Biochemist: Which surface of the transcriptional activator HlyU does this antibody Fv cover?

Target: MSLFSSIKSIFSSAPSSPKEPEILPSEEYQGFTITPAPIQEDGGYRVNGLITKGDRQHDFIRADMLPSSDSCGVEMVRKAKQMIDQQGDGIF

Starting Fv: VH: EVQLVESGGGLVQPGGSLRLSCAASGFTDDDDDTHWVRQAPGKGLEWVARINPDYGVTRYADSVKGRFTISADTSKNTAYLQMNSLRAEDTAVYYCARDDDGEYGSSNGFEYWGQGTLVTVSS VL: DIQMTQSPSSLSASVGDRVTITCRASQDLSLLSRNLLAWYQQKPGKAPKLLIYWASSLQSGVPSRFSGSGSGTDFTLTISSLQPEDFATYYCQQYLSSLFTFGQGTKVEIK

Predicted starting complex, target first:
């Protein structure tokens, strides 16, 4: 099962469109893989994504609303790196 | 020492206007959304509006859409709720609130609330 | 809009009782492995206080007699042994949608 299929499967339990995530390019950071997955709503995009390391996964879910999927991606990566800096493997 | 302080409440006639302020201090991450939640006397909590202070993205409850405007001044760490065309049913204590960002983690619901400011809309 | 319905609207109980309050959402509140549901306590004249987030996670500083359970659309707040300071109104709240909504509240009164 690919990472994309796993992400899409997780989000597919959510209610109707436009809650389908837009998977953005992953970024590697200190052995972690950060994958932004913003969800469009009326009026903006939700800041969401996954942080993975091997088989371990952290669901990164924010209530924030930003104006574009790209701005969500930038903010998700920034906050995830800060969390990894502070907590390391403790995020799992 | 994290603090939210509302101000600007008072008595106003129907059709009138008021501007509420929510001043924030002590937050580690100052880019969190600020929300307004109101409570009419003897009634439950009603979410009203939200703003992202850096990007200006806003959302409103249907009950206030078109009449209320939320805004933010990041240089003052302050959000505002401009309330126009006020009605008797807008009478409430207005709270501002923020989630516990945990500095950099996932959102946890509203950990931080102000003390509330009373708005009374009456002839 | 996601509608939140609490039951009961009020209840009377004695110190030491086990109290349960239910909350039903008009749609599934899950996203990834999380249920985006919070519980608040409010005493007269005071701002609400966060008790539970992600449906079952206890907020720091909240006594362990409070617990949350449930998933999807049905959620429960439990107070295992009611204390005098727990007489208050309790609200559930969804934060799955960017348009947040609260339940109508459950008032817990001394018997």

Structural biologist: Mainly the strand and loop from Asp59 to Pro67, flanked by Glu41, Arg46 and a helix bearing Arg78 and Lys79. Every structure and binding change here is computed, not measured. H: and L: mark the binder's heavy and light chains, target residues are unprefixed, and numbering is sequential along each chain.

Biochemist: The first round changes H:Arg50, which hydrogen-bonds to Ala63's backbone, to Leu, and L:Leu36, against Ile61, to Ile. What is the effect?

Structural biologist: Unfavourable: predicted binding suffers. L:Ile36 still meets Ile61, but H:Leu50 makes no lasting contact, so the missing hydrogen bond may matter.

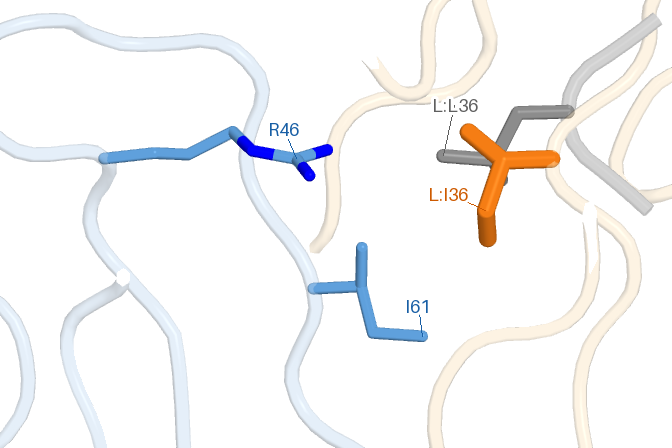
L:Leu36 to Ile near Arg46 and Ile61, with the old side chain gray, the new orange and target residues blue. In every panel, a dashed line is a polar contact in that particular model; only those that persist from model to model count as bonds in the text.

Biochemist: What happens with H:Glu103 to Tyr and L:Gln27 to Met, where neither original has a steady partner?

Structural biologist: Predicted binding stays level, so the baseline stands. The tyrosine rests against Gln86 and the methionine grazes Ser16, apparently adding little.

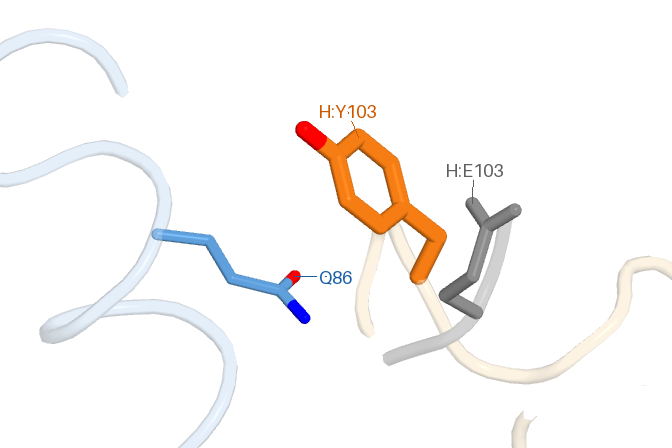
H:Glu103 to Tyr beside Gln86.

Biochemist: H:Asp33 sits near Asp64, L:Ser30 is unengaged, and L:Leu96's backbone bonds to Arg46. Does changing them to His, Gln and Tyr respectively weaken binding?

Structural biologist: Yes, greatly, in the prediction. The binder cannot be placed reliably, so contacts offer no explanation.

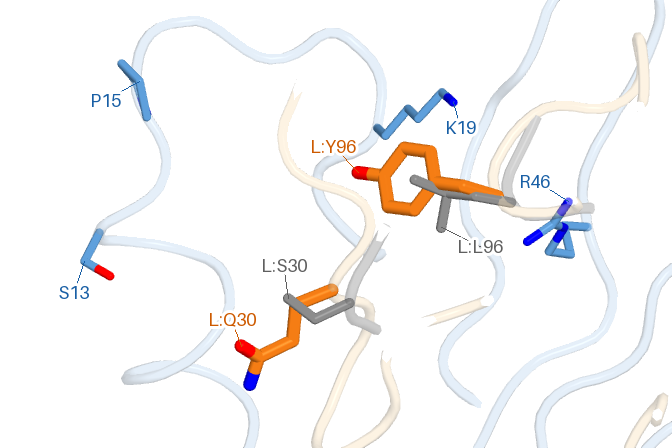
L:Leu96 to Tyr and L:Ser30 to Gln, with Pro15 and Arg46.

Biochemist: Should H:Ser107 to Glu, L:Asp28 to Asn and L:Leu32 to Ile bind worse? The serine bonds to the Ile61 and Ala63 backbones, the aspartate grazes Pro15, and the leucine contacts Phe11, Leu50, Asp59 and Ile61.

Structural biologist: Yes, worse is expected. H:Glu107 and L:Ile32 only skim the target, and L:Asn28 is unengaged. Glutamate may be too large to lie against the strand.

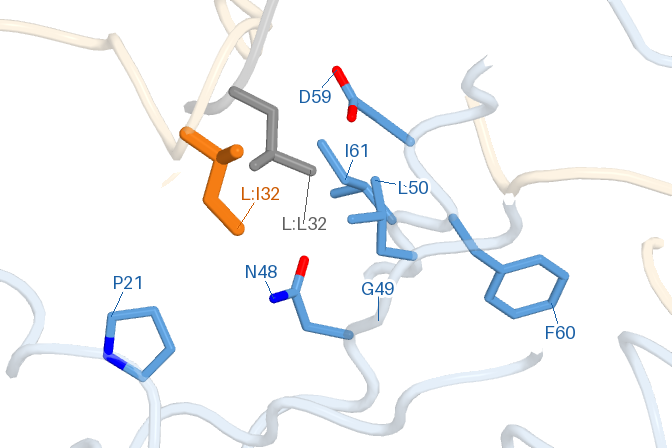
L:Leu32 to Ile near Leu50, Asp59 and Ile61.

Biochemist: L:Arg34 leans on Ile61, and L:Tyr95 brushes Arg46. True or false: L:Arg34 to Lys with L:Tyr95 to Trp costs binding.

Structural biologist: False; predicted binding improves, and both join the baseline. Lysine keeps the Ile61 contact, while tryptophan meets Ala63 and bonds to Arg46 through its backbone. Its larger ring plausibly fills the space better.

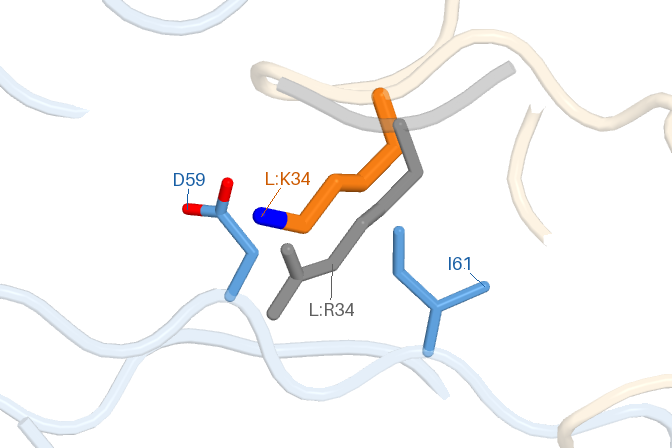
L:Arg34 to Lys beside Asp59 and Ile61.

Biochemist: H:Glu103 now grazes Arg62, and L:Leu29 has no steady partner. Would H:Glu103 to Pro with L:Leu29 to Ile lose grip?

Structural biologist: No, the modelled grip tightens, and both are kept. Proline's backbone bonds to Gln87, and H:Asp33 gains a bond to Met65's backbone. Proline may steady the loop, though the still unengaged L:Ile29 could help indirectly.

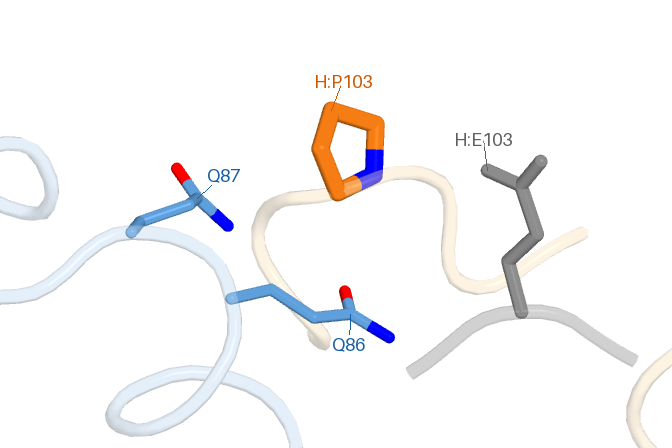
H:Glu103 to Pro near Gln86 and Gln87, with the old binder overlaid on the new pose.

Biochemist: H:Asp31 forms salt bridges with Arg78 and Lys79; H:Arg59 bonds to Asp42's backbone and touches Met65. How would you characterise H:Asp31 to Ser with H:Arg59 to Pro?

Structural biologist: Very unfavourable for predicted binding. Serine only brushes the helix, and proline disengages. Proline cannot match arginine's reach and may distort its own strand.

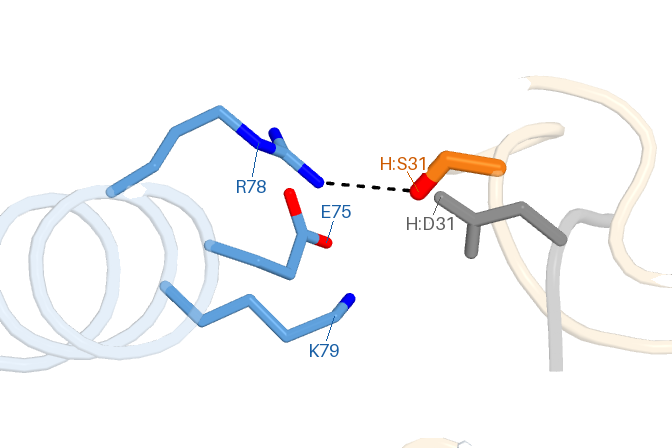
H:Asp31 to Ser facing Glu75, Arg78 and Lys79.

Biochemist: What happens with H:Asp32 to His, H:Tyr104 to Gly and L:Leu32 to Tyr? The aspartate pairs with Arg62 and Lys79 near Asp64, the tyrosine touches Gln87, and the leucine covers Asp59 and Ile61.

Structural biologist: Computed binding improves, and all three enter the baseline. H:His32 bonds to Arg62, H:Gly104's backbone bonds to His58 and Gln87, and L:Tyr32 keeps leucine's partners. Less repulsion from Asp64 and a closer-fitting loop could both contribute.

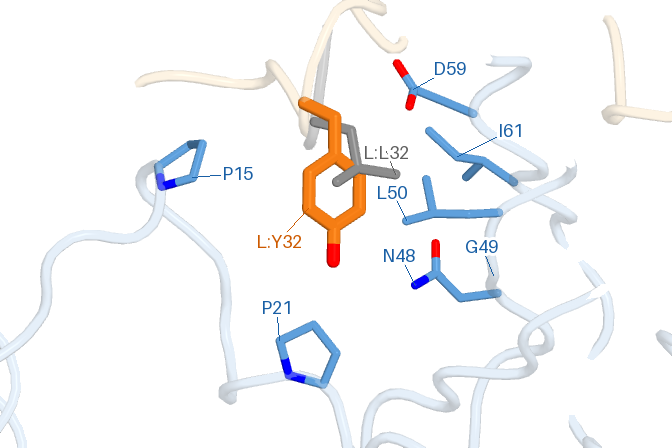
L:Leu32 to Tyr beside Asp59 and Ile61.

Biochemist: Does H:Asp31 to Ser with H:Thr58 to Ala bind less well? The aspartate holds Arg62, Arg78 and Lys79; the threonine lacks a partner.

Structural biologist: No, about as well by prediction, and neither is kept. Serine skims the target and alanine stays clear. Relieving repulsion from nearby Glu75 may offset the lost salt bridges, which points to H:Arg59 to Pro as the earlier problem.

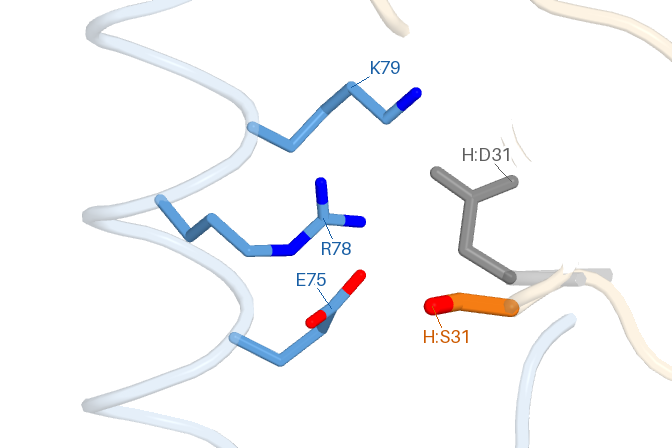
H:Asp31 to Ser near Glu75, Arg78 and Lys79.

Biochemist: H:Arg59 holds Glu41, Asp42 and Met65, H:Gly104 bonds to His58 and Gln87, and L:Leu31 lies against Ile39 and Ile61. Should changing them to Ile, Ser and Asn respectively weaken binding?

Structural biologist: Yes, it is predicted to fall far below the baseline. Isoleucine retains only Met65, serine only His58, and asparagine bonds to Asn48 instead. Losing both polar links and hydrophobic cover probably hurts.

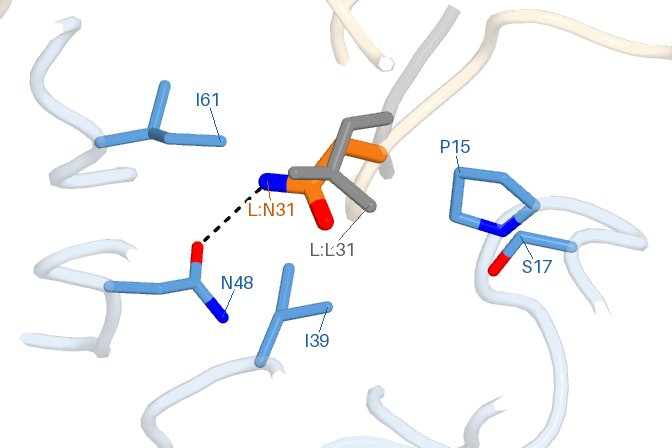
L:Leu31 to Asn among Ile39, Asn48 and Ile61.

Biochemist: H:Asp29 brushes Lys79 and Gln82, H:Arg50 engages Ala63 and Met65, and L:Asp28 grazes Ser16. True or false: changing them to Ser, Phe and Asn respectively costs binding.

Structural biologist: True, the predicted loss is large. Serine brushes Lys79, asparagine disengages, and phenylalanine touches Met65. Like leucine earlier, its side chain cannot hydrogen-bond to Ala63, a possible shared cause.

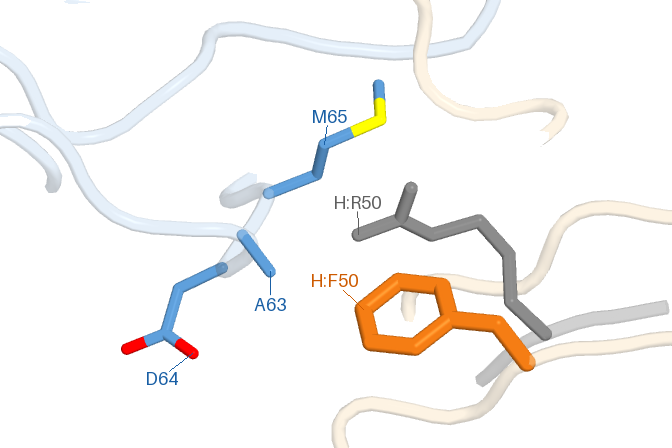
H:Arg50 to Phe beside Ala63, Asp64 and Met65.

Biochemist: Would H:Val57 to Leu, H:Arg59 to Ala and H:Ser107 to Gln lose grip? Valine covers Met65 through Pro67, arginine holds Glu41 and Asp42, and serine follows Ile61 through Ala63.

Structural biologist: Yes, the modelled grip loosens sharply. Leucine keeps valine's partners, but alanine and glutamine lose contact, suggesting that one is too short and the other too bulky.

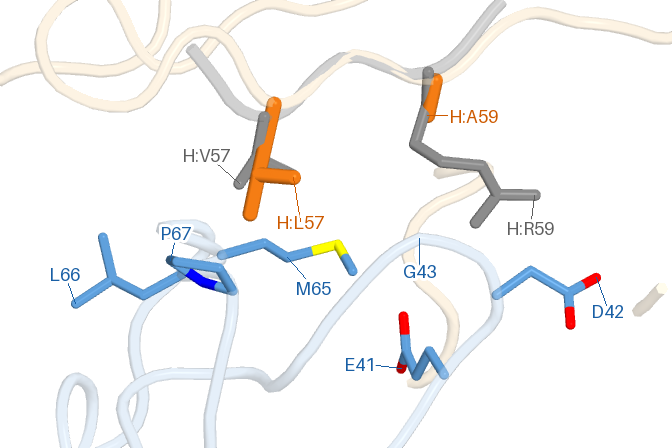
H:Val57 to Leu and H:Arg59 to Ala, with Glu41, Asp42 and Met65 through Pro67.

Biochemist: What is the effect of H:Asp31 to Ser, at the Arg78 and Lys79 salt bridges, alongside changing the unengaged H:Asp54 to Glu?

Structural biologist: Neutral: predicted binding is essentially unaltered, and the baseline stays. Serine hydrogen-bonds to Glu75 and Arg78, perhaps compensating, while glutamate finds no partner.

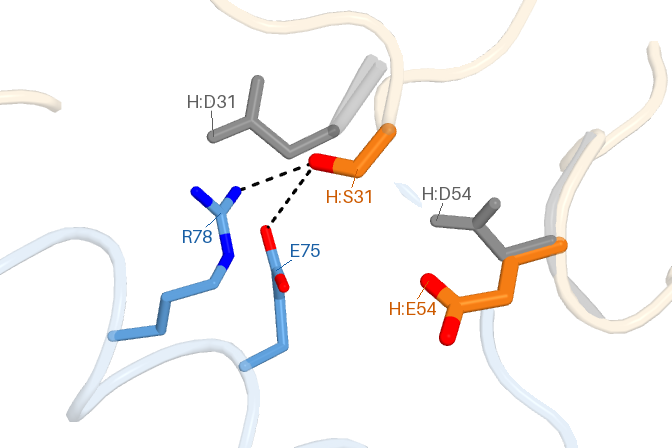
H:Asp31 to Ser and H:Asp54 to Glu, with Glu75 and Arg78 and the old binder overlaid on the new pose.

Biochemist: H:Asn52 skims Met65 and Leu66, and L:Leu96's backbone bonds to Arg46. What happens with H:Asn52 to Ile and L:Leu96 to Gln?

Structural biologist: Computed binding deteriorates badly. Glutamine keeps the bond, while isoleucine presses against Asp64 and neighbouring bonds to Arg62 and Met65 vanish. Covering a charge with a hydrophobic group may be costly.

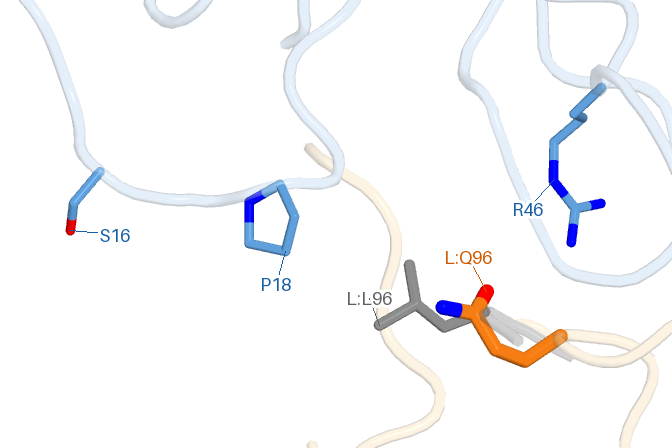
L:Leu96 to Gln near Ser16, Pro18 and Arg46.

Biochemist: Does H:Tyr55 to Met with H:Ser106 to Thr bind less well? Tyrosine covers Leu66, Pro67 and Ser71; serine bonds to His58, Asp59 and Ile61.

Structural biologist: Yes, far less well in the prediction. Threonine keeps those bonds, while methionine misses Ser71. Losing the ring may matter, though these contacts hardly explain so large a drop.

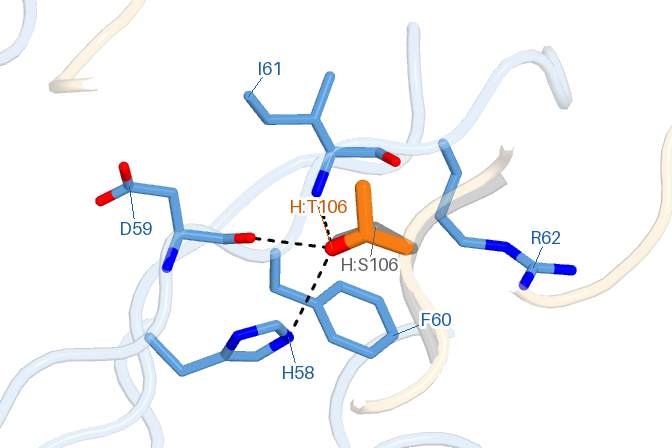
H:Ser106 to Thr along His58 through Arg62.

Biochemist: H:His32 bonds to Arg62, H:Gly104 to His58 and Gln87, and L:Asp28 brushes Ser16. Should changing them to Glu, Leu and His respectively make binding worse?

Structural biologist: Yes, much worse is expected. Glutamate pairs with Arg62 but returns negative charge beside Asp64, leucine meets His58 but loses Gln87, and histidine disengages. Repulsion and crowding are plausible causes.

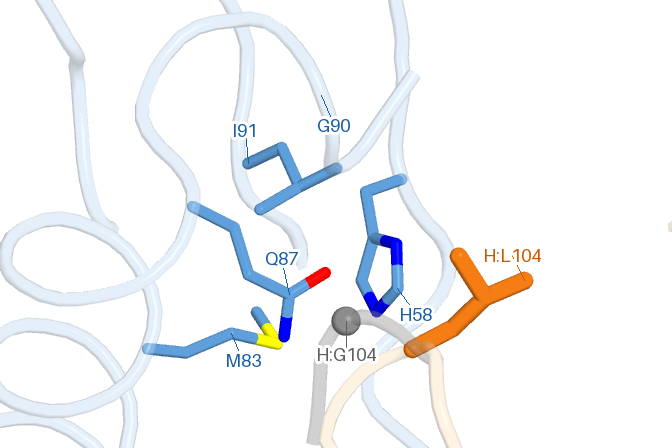
H:Gly104 to Leu near His58, Met83 and Gln87.

Biochemist: True or false: H:Tyr55 to Phe, L:Ser30 to Thr and L:Ser97 to Ala cost binding. Tyrosine covers Leu66, Pro67 and Ser71, L:Ser30 grazes Ser16, and L:Ser97 skims Glu41 and Arg46.

Structural biologist: True, predicted binding falls. Threonine disengages and alanine keeps its faint contacts. Phenylalanine, like methionine, misses Ser71, hinting that tyrosine's hydroxyl supplies useful reach.

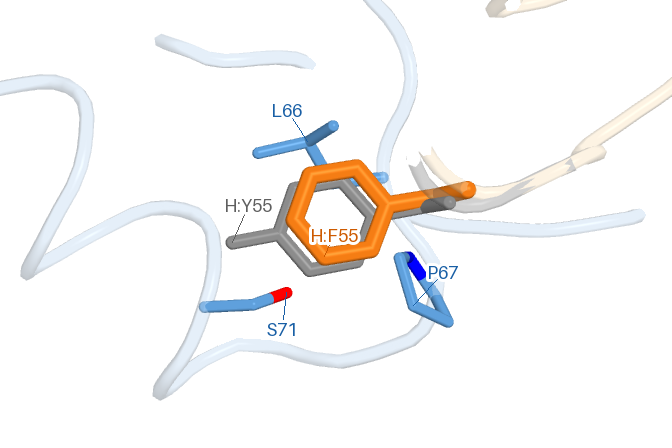
H:Tyr55 to Phe beside Leu66, Pro67 and Ser71.

Biochemist: Which design comes out best?

Structural biologist: The one carrying H:Asp32 to His, H:Glu103 to Pro, H:Tyr104 to Gly, L:Leu29 to Ile, L:Leu32 to Tyr, L:Arg34 to Lys and L:Tyr95 to Trp. It is predicted to bind far better than the start, with a confidently modelled interface.

Its sequence: VH: EVQLVESGGGLVQPGGSLRLSCAASGFTDDDHDTHWVRQAPGKGLEWVARINPDYGVTRYADSVKGRFTISADTSKNTAYLQMNSLRAEDTAVYYCARDDDGPGGSSNGFEYWGQGTLVTVSS VL: DIQMTQSPSSLSASVGDRVTITCRASQDISLYSKNLLAWYQQKPGKAPKLLIYWASSLQSGVPSRFSGSGSGTDFTLTISSLQPEDFATYYCQQWLSSLFTFGQGTKVEIK

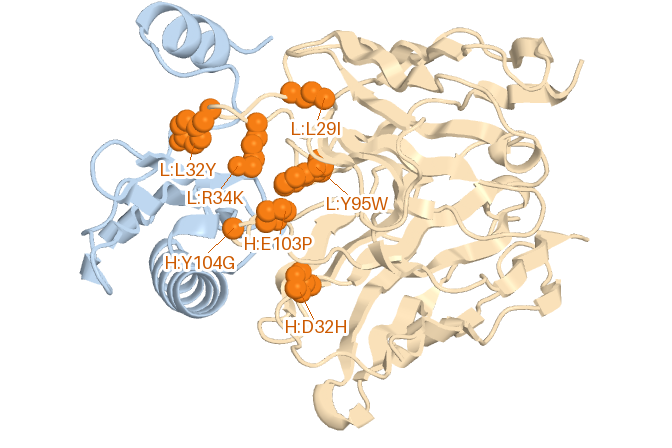
The whole final complex, target pale blue and binder pale orange, with side chains that differ from the start as orange spheres.

Biochemist: So what does this target want from a binder?

Structural biologist: The predictions favor H:Pro103 followed by small residues, H:Gly104 through H:Ser107, hydrogen-bonding along His58 to Ala63. They favor hydrophobic cover around Ile61 from L:Leu31, L:Tyr32, L:Leu36 and L:Trp95, and over Leu66 and Pro67 from H:Tyr55 and H:Val57. Long hydrogen-bond donors, H:Arg50 and H:Arg59, reach the Ala63 and Asp42 backbones, whereas H:Asp31's salt bridges appear dispensable.

Because the changes come in groups, individual preferences remain inferences. The predictions argue against replacing either arginine, enlarging the small loop residues, or adding acidic or hydrophobic side chains beside Asp64.